# Gripping Hypoxanthine-Guanine Phosphoribosyltransferase: A Small Helical Binder, Residue by Residue

The target is hypoxanthine-guanine phosphoribosyltransferase from *Candidatus* Hepatoplasma crinochetorum, an enzyme that recycles purine bases into nucleotides. The binder is a 71-residue bundle of four helices. Every structure and every ranking described here was computed; nothing was measured at the bench.

Target sequence: MGTENNYLLKTIKTDQEINKAVSNLAKILNNRFNNEKVVFIIIMKGGLYLGLDLARKCKFDIAFDFIYSNSYYLNKKLNKPKITYKKTIDLKNENIIIIDDLIDSGETIFKIIKILKKQKPLSISVIALYNKRRNNEFLKDIKKYICFSEIPPGFLLGYGLDYDEKYRNLNYLGIIKSNNIKE

Starting binder sequence: NPALERILKKLHRQSNDPLAEKAIKLVARYMRAGKGIKRHLRAARRFARKHPDSGAVQFYVLRLARLERSQ

Modelled complex:
């Protein structure tokens, strides 16, 4: 018996809406970092698309480094977020922007900030597509820029967000529709 | 179980849906009760039937079904 592994997606942010949000954010950053160098720290793999699209619209010099983060849900006591950071750029006196897809509690990003602060950077800011929490106590003293203030309920896919390494390269943000689930 | 951890982590992170939190709690309850993957899948399908319009819940069922087949 065949099964369908086919999800229908409902588009909630189009390519055009994402491009507009990224362009607007780039204008803010161009004004803030005029004639400065900035290091984009991209949280892999979800932050990849936002980070690169944003960089291509910025008018200041950008260097890149990358951080992988892995965490567990059920065994929180036994498993702390594993952060993989193989530094290639010296961050001393640099302006840092951490780029992720989604912010939840902010705890993982906070731990990353603590690691980066050991290099004594000039500043650290955070960028994401969406902040799932009204209040990020872990990030209360950190400047945040969020592309979208409202997103409908659903399981998010596209524009860096994947399912089994699928859909990540969609140029839009969608949610899974509850249709013919193929097992 | 690392595969189940990945399912729950993904569901929690990428879901903007209160029903996803309920699906996570269902899995956790069955895990604490020591029930096998087939029992988890049966319970997940019952929950999914109650919430046909929730993509997060349907995703949960798909991932459990794939895990069950891989055993």
């Amino acid at each position: 018996m065949g099964t369908e592994n086919n999800y229908l997606l409902k588009t909630i942010k189009t390519d055009q809406e994402i491009n507009k949000a990224v362009s607007n954010l780039a204008k803010i950053l161009n004004n803030r970092f005029n004639n400065e160098k900035v290091v984009f720290i991209i949280i892999m793999k979800g932050g990849l698309y936002l980070g690169l699209d944003l960089a291509r619209k910025c008018k200041f010099d950008i260097a890149f480094d990358f951080i992988y983060s892995n965490s567990y849900y059920l065994n929180k006591k036994l498993n702390k977020p594993k952060i993989t950071y193989k530094k290639t750029i010296d961050l001393k006196n640099e302006n840092i922007i951490i780029i992720d897809d989604l912010i939840d509690s902010g705890e993982t990003i906070f731990k990353i900030i603590k690691i980066l602060k050991k290099q004594k950077p000039l500043s650290i800011s955070v960028i994401a597509l969406y902040n799932k929490r009204r209040n990020n106590e872990f990030l209360k003293d950190i400047k945040k820029y969020i592309c979208f203030s409202e997103i409908p309920p659903g399981f998010l896919l596209g524009y860096g967000l994947d399912y089994d390494e699928k859909y990540r390269n969609l140029n839009y943000l969608g949610i899974i529709k509850s249709n013919n689930i193929k097992e | 179980n690392p595969a189940l951890e990945r399912i729950l982590k993904k569901l929690h992170r990428q879901s903007n849906d209160p029903l996803a939190e309920k699906a996570i709690k269902l899995v956790a309850r069955y895990m604490r009760a020591g029930k096998g993957i087939k029992r988890h899948l049966r319970a997940a399908r019952r929950f999914a039937r109650k919430h046909p319009d929730s993509g997060a819940v349907q995703f949960y069922v798909l991932r459990l079904a794939r895990l069950e087949r891989s055993q």

## The site and the starting contacts

The site combines strand residues with the loops around them. One side offers Tyr72, Tyr73 and Leu74 of the target. The middle holds acidic Asp100, Asp101 and Asp104, with Lys132 nearby. Beyond them lie Phe155, Leu156, Asp162 and Tyr163, and then Ile176 and the chain's end, from Ser178 to Glu183.

In the starting model, helix 1 of the binder does most of the work. Its Glu5 and Leu8 meet the Tyr72 to Leu74 stretch, Arg13 forms salt bridges with Asp100 and Asp101, and Leu11 and Gln14 reach Phe155. Helix 4 adds Phe59, against Phe155, Tyr163 and Ile176. Each round below changed the working design, meaning the best-ranked version so far.

## Helix 1 against Phe155

The first round made the substitutions Q14I/G55V. The pair was predicted to be very harmful, and the starting design stayed in place. Gln14, on helix 1, had packed against Phe155 and Leu161 while its side chain hydrogen-bonded to the backbone of Leu156 and Asp162. Gly55, on helix 4, only grazed Ile176 and Ser178. With both changed, the model found no reliable way to dock the binder. Isoleucine cannot make the glutamine's side-chain hydrogen bonds, which may be part of the reason, though the pair was never separated.

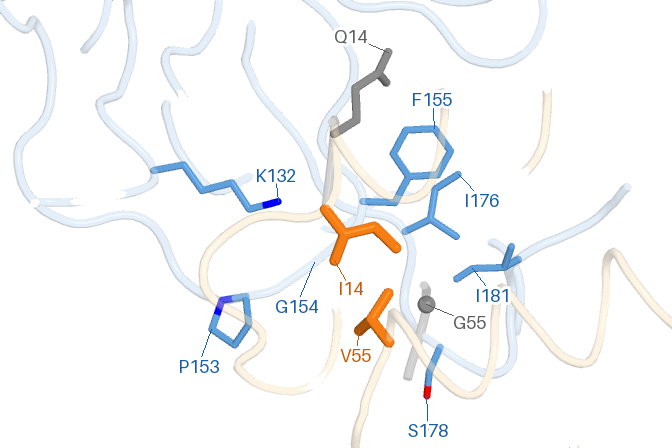
Q14I/G55V near Lys132, Pro153, Gly154, Phe155, Ile176, Ser178 and Ile181, with the old side chains gray, the new ones orange and the target's residues blue. Dashes in these pictures mark polar contacts in a single prediction; only those that persist from model to model count as bonds in the text.

The second round tested Q14R alone. It ranked lower, so Gln14 was kept. On paper the arginine looked well placed: it held the glutamine's contacts with Phe155, Leu161 and the backbone, and added a salt bridge with Asp162. Away from the substitution, Ala65 lost its contact with Glu183 of the target. The contacts at position 14 do not explain the drop.

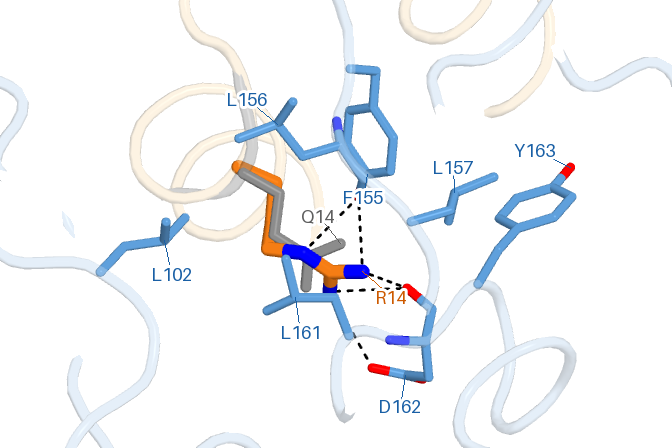
Q14R beside Phe155, Leu156, Leu161 and Asp162 of the target.

Next came L11F, which ranked higher and became the working design. Leu11 had packed on Phe155 only; Phe11 covered both Phe155 and Tyr163. Nearby, Lys10 settled more closely on Asp162 and Asp17 met Pro153, while Glu21 lost its hydrogen bond to Tyr73. A broad aromatic ring probably suits a surface that is itself aromatic.

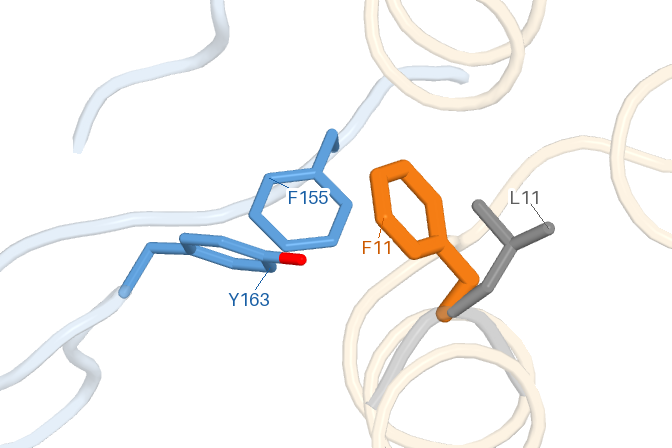
L11F facing Phe155 and Tyr163 of the target.

## Helix 2 at Tyr73, helix 4 at Tyr163

K25W, on helix 2, was predicted to be harmless: it ranked level with the working design, which was left unchanged. Both the lysine and the tryptophan made only slight contact with Tyr73. Around them, Lys9 gained packing on Tyr73 and Glu5 lost its packing on Tyr72. Position 25 seems to lie too far out at the margin for even a large side chain to matter.

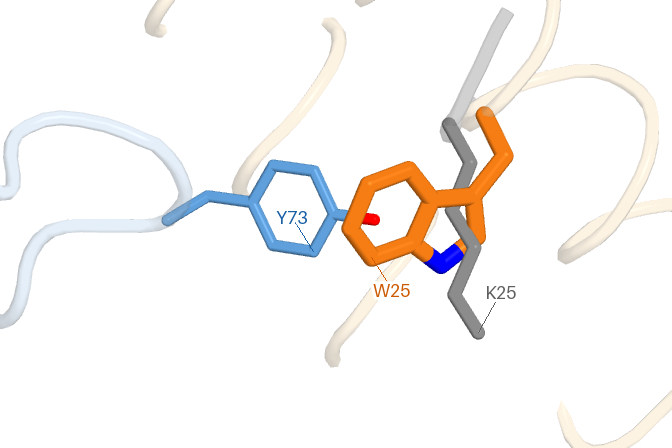
K25W near Tyr73 of the target.

The following round joined two helix 4 substitutions, F59I/R66Y. It ranked far lower and was dropped. Ile59 still touched the residues Phe59 had touched, namely Tyr7, Phe155, Tyr163 and Ile176. Tyr66 lost the hydrogen bond that Arg66 had made to Tyr7. Elsewhere, Glu5 and Leu8 came away from Tyr73, Lys9 came away from Ser71, and Lys10 ended up near the like-charged Arg168 of the target. Losing the aromatic ring at 59 may have hurt, but the round cannot say which substitution did the damage.

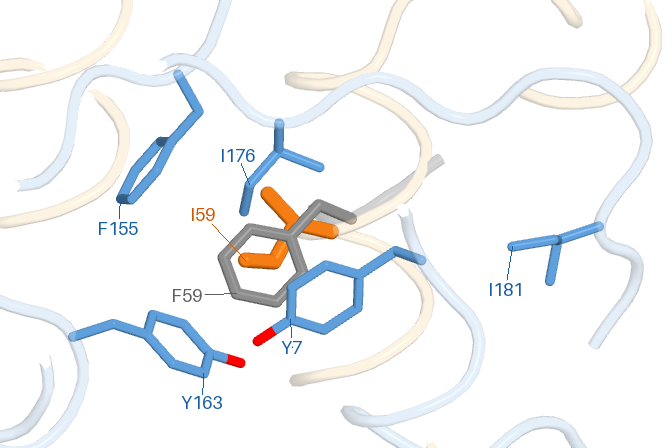
F59I among Tyr7, Phe155, Tyr163, Ile176 and Ile181 of the target.

## Helix 1 from Tyr73 to Leu156

F11K/H12S was predicted to be severely harmful, and the working design stood. Phe11 had been lying on Phe155 and Tyr163. His12 had packed on Tyr73 and hydrogen-bonded to Asp104, with its backbone bonded to Lys132. After the double change no dependable docking emerged. A charged lysine is a poor stand-in for a ring facing aromatic residues, a likely contributor, although H12S came along with it.

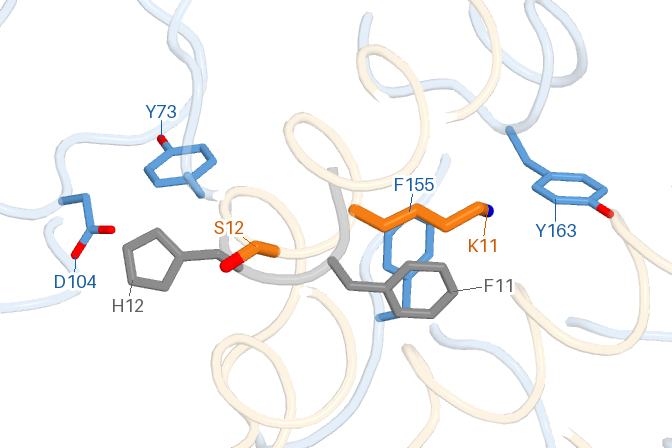
F11K/H12S near Tyr73, Asp104, Phe155 and Tyr163 of the target.

E5D/D53E swapped one acidic residue for another at two places, on helix 1 and in the loop before helix 4. The pair ranked higher and was carried forward. Asp5 kept the contacts of Glu5: packing on Tyr72, Tyr73 and Leu74, and side-chain hydrogen bonds to the backbone of Tyr73 and Leu74. Glu53, like Asp53, only grazed Ser178. Negative charge was preserved at both positions, but the contacts do not show where the gain came from.

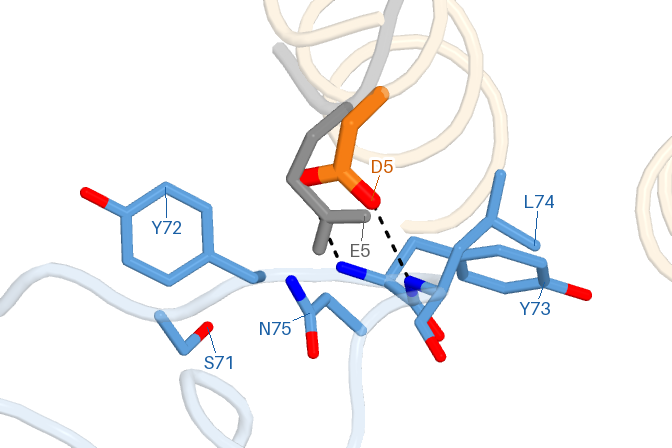
E5D beside Ser71, Tyr72, Tyr73, Leu74 and Asn75 of the target.

D5E/F11L then restored the starting residues at two helix 1 positions while leaving Glu53 in place. It ranked far lower and was not kept. Glu5 still bonded to the backbone of Tyr73 and Leu74 but no longer packed on Tyr73. Leu11 made only light contact with Phe155 and none with Tyr163. Lys10 also lost Asp162 as a packing partner, Asp17 lost Pro153, and Ala56 lost Gly154. The smaller, non-aromatic leucine is a plausible cause, in keeping with the earlier L11F result, but the share owed to D5E is unknown.

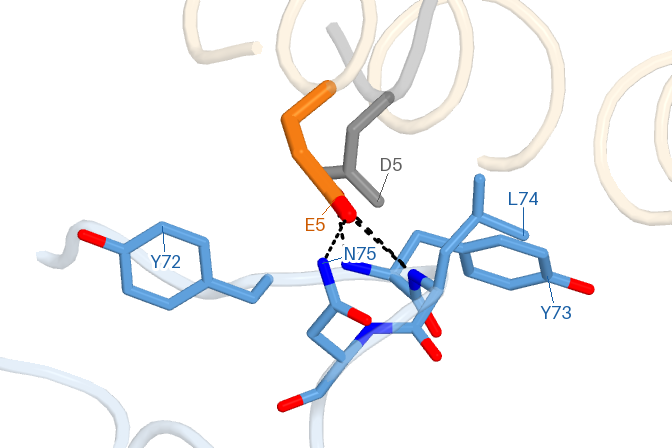
D5E beside Tyr72, Tyr73, Leu74 and Asn75 of the target.

K9Y/Q14L also ranked far lower, and the working design held. Lys9 had hydrogen-bonded to Asn70 and to the backbone of Ser71; Tyr9 gave up those bonds and packed on Ser71, Tyr72 and Tyr73 instead. Leu14 kept its packing on Phe155 and Leu161 and its own backbone bond to Leu156, but lost the side-chain hydrogen bonds to the backbone of Leu156 and Asp162. Arg6 and Ala28 gained contacts around Tyr72 to Leu74, whereas Leu8, Asn16 and Asp17 lost some of theirs. One reading is that the added packing did not make up for the lost polar bonds.

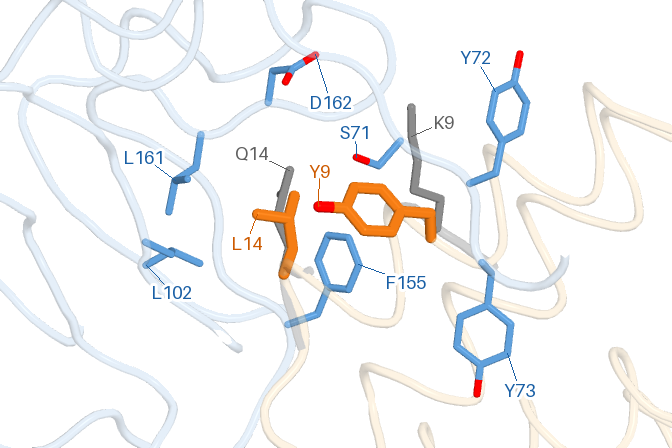
Q14L/K9Y near Ser71, Tyr72, Tyr73, Phe155, Leu161 and Asp162 of the target.

Q14I/A56I was predicted to be strongly harmful and was set aside. Before the change, Gln14 held the backbone of Leu156 and Asp162, and Ala56, at the start of helix 4, sat against Gly154 and Phe155. Afterward the model gave no trustworthy arrangement of the two proteins. Isoleucine is bulkier than alanine and may crowd position 56, but Q14I could equally be responsible.

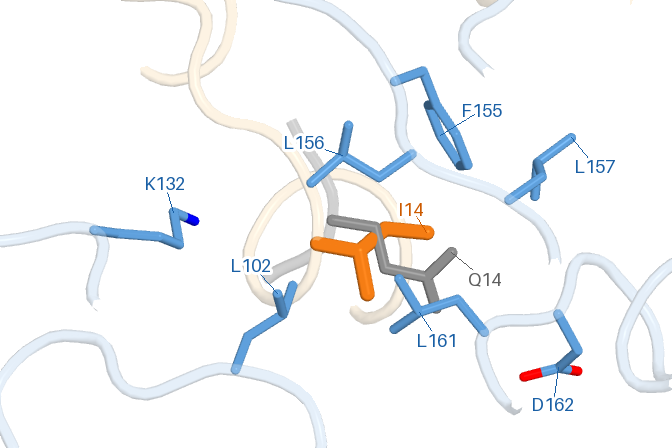
Q14I near Phe155, Leu156, Leu161 and Asp162 of the target.

## The two ends of the interface

L8M/L62Q ranked higher and became the working design. On helix 1, Met8 packed on Tyr73 and Leu74 just as Leu8 had. On helix 4, Gln62 kept Ile181 and Glu183, added packing on Lys182, and formed a side-chain hydrogen bond to the backbone of Lys182. Met31 lost its contact with Leu74. The new polar bond may account for the gain, though L8M was not tested separately.

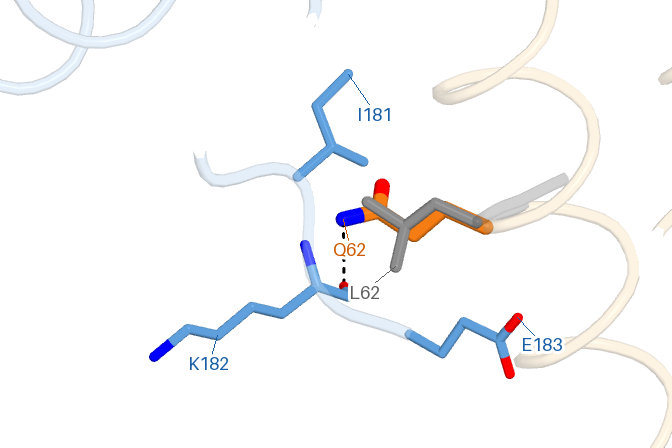
L62Q beside Ile181, Lys182 and Glu183 of the target.

R13V/R45N ranked lower, so both arginines stayed. Val13 kept its backbone hydrogen bond to Lys132 but lost Arg13's salt bridges with Asp100 and Asp101 and its side-chain bond to the backbone of Leu102. Asn45, on helix 3, lost the salt bridge with Glu183. Asp5 and Met31 gained packing on Leu74, while Lys9, Gln62 and Ala65 each gave up a contact. Removing positive charge that faces acidic residues is the likely problem, with the blame undivided between the two sites.

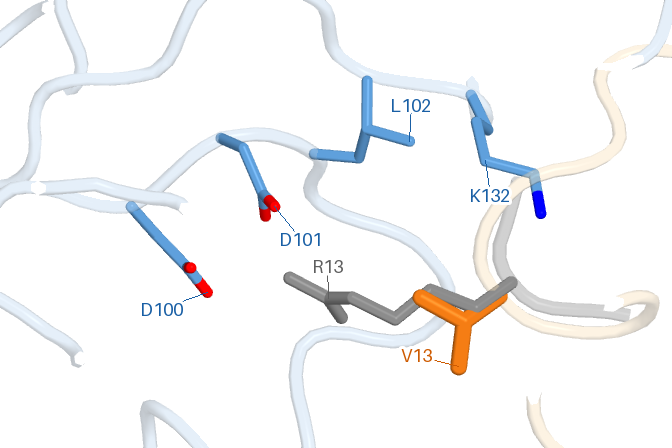
R13V near Asp100, Asp101, Leu102 and Lys132 of the target.

F59M, made alone, ranked lower and was not adopted. Met59 touched Phe155, Tyr163 and Ile176 as Phe59 had, and reached Tyr7 as well. Asp5 and Met31 gained Leu74, but Lys10 lost Tyr163, Arg45 lost its salt bridge with Glu183, and Gln58 lost Ile181. As with isoleucine here earlier, what went missing was the aromatic ring, which may matter more than the number of neighbors.

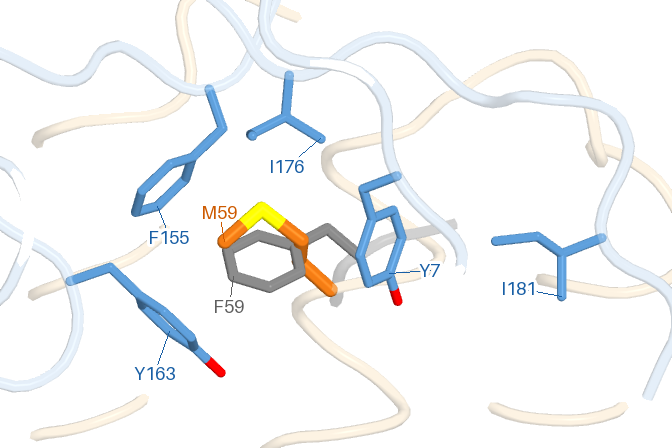
F59M among Tyr7, Phe155, Tyr163, Ile176 and Ile181 of the target.

P52A/E53N, in the loop before helix 4, was predicted to be harmful, and the working design remained. Pro52 had made a backbone hydrogen bond to Ser178; Ala52 merely grazed that residue. Position 53 had slight contact with Ser178 before and after. Met31 gained Leu74. Alanine is more flexible than proline, which might have loosened the loop, but the loss of charge at 53 cannot be ruled out.

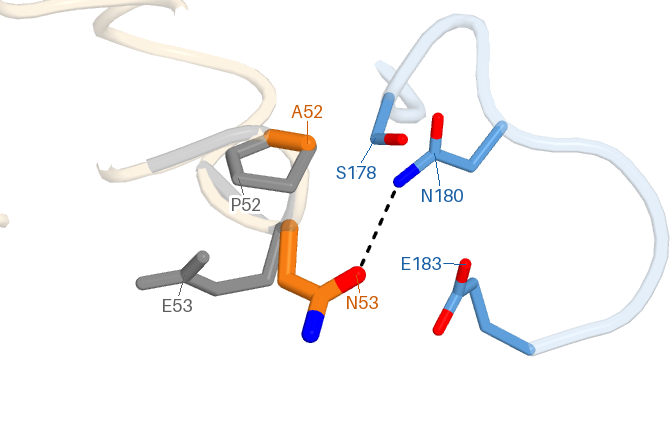
P52A/E53N near Ser178, Asn180 and Glu183 of the target.

## Phe155 again, and the loop after helix 1

F11L/Q14L ranked far lower and was rejected. Phe11 had covered Phe155 and Tyr163, and Gln14 had bonded to the backbone of Leu156 and Asp162. With leucine at both positions, no convincing docked structure was predicted. The pair removed a ring and a polar group together, and either loss could have contributed.

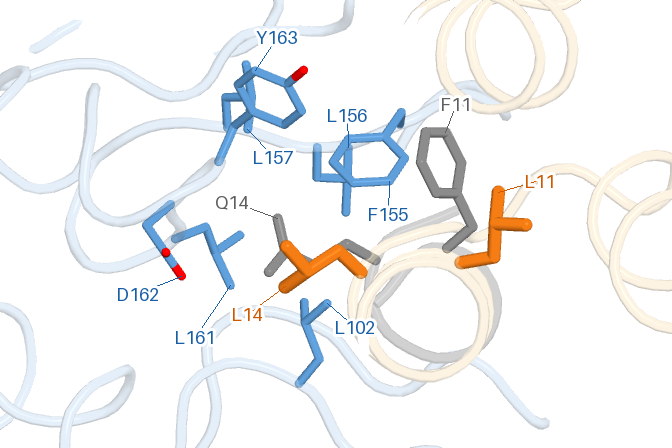
Q14L/F11L near Phe155, Leu156, Leu161, Asp162 and Tyr163 of the target.

S15P/A65D fared as badly: it ranked far lower, and the working design was unchanged. Pro15, in the loop after helix 1, kept the backbone hydrogen bond to Lys132 and even gained packing on Phe155. Asp65, on helix 4, lost Ala65's contact with Glu183, and Arg45 lost its salt bridge with that same residue. Leu4 gained Leu74. Placing an aspartate near the like-charged Glu183 may be the cause, but S15P was not tested apart from it.

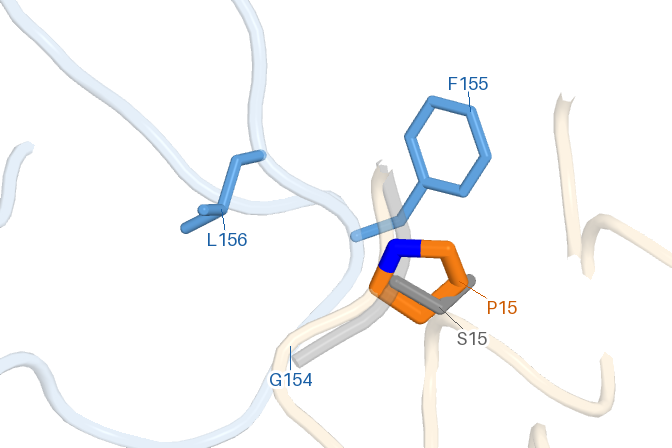
S15P near Gly154, Phe155 and Leu156 of the target.

## The final complex

The best-ranked design was therefore the one that emerged from the L8M/L62Q round. It differs from the start by E5D, L8M, L11F, D53E and L62Q. It ranked far higher than the starting design, and its interface was predicted with confidence.

Final binder sequence: NPALDRIMKKFHRQSNDPLAEKAIKLVARYMRAGKGIKRHLRAARRFARKHPESGAVQFYVQRLARLERSQ

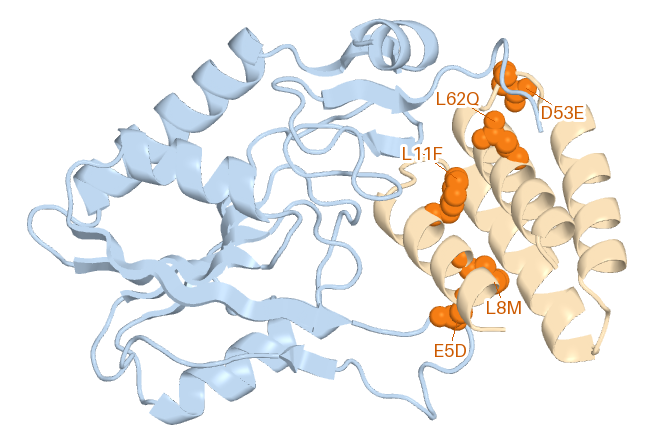
The whole final complex, with the target pale blue, the binder pale orange and the side chains that differ from the start shown as orange spheres.

## What this target wants from a binder

The predictions favor an aromatic side chain wherever the binder meets Phe155 and Tyr163. Phenylalanine at 11 ranked above leucine in a direct comparison, and phenylalanine at 59 ranked above methionine. Lysine at 11 and isoleucine at 59 also did badly, though only alongside other substitutions.

Position 14 favors glutamine, which packs on Phe155 and bonds to the backbone of Leu156 and Asp162. Leucine and isoleucine appeared only in pairs that ranked far lower. Arginine failed by itself despite an extra salt bridge, so adding charge here is not advised even beside Asp162.

Toward the acidic residues, the predictions favor keeping arginine at 13, for Asp100 and Asp101, and at 45, for Glu183, although the two were only tested together. A negative charge at 65, close to Glu183, is best avoided, with the same caution about its partner substitution.

Near Tyr73 and Leu74, aspartate at 5 and methionine at 8 belong to the best design, and glutamine at 62 gives a polar grip on Lys182. Each arrived with a companion, so their separate worth is unsettled. Position 25 appears free to vary. More broadly, several substitutions kept or gained contacts and still ranked lower, so added contact alone is a weak guide to what will rank well here.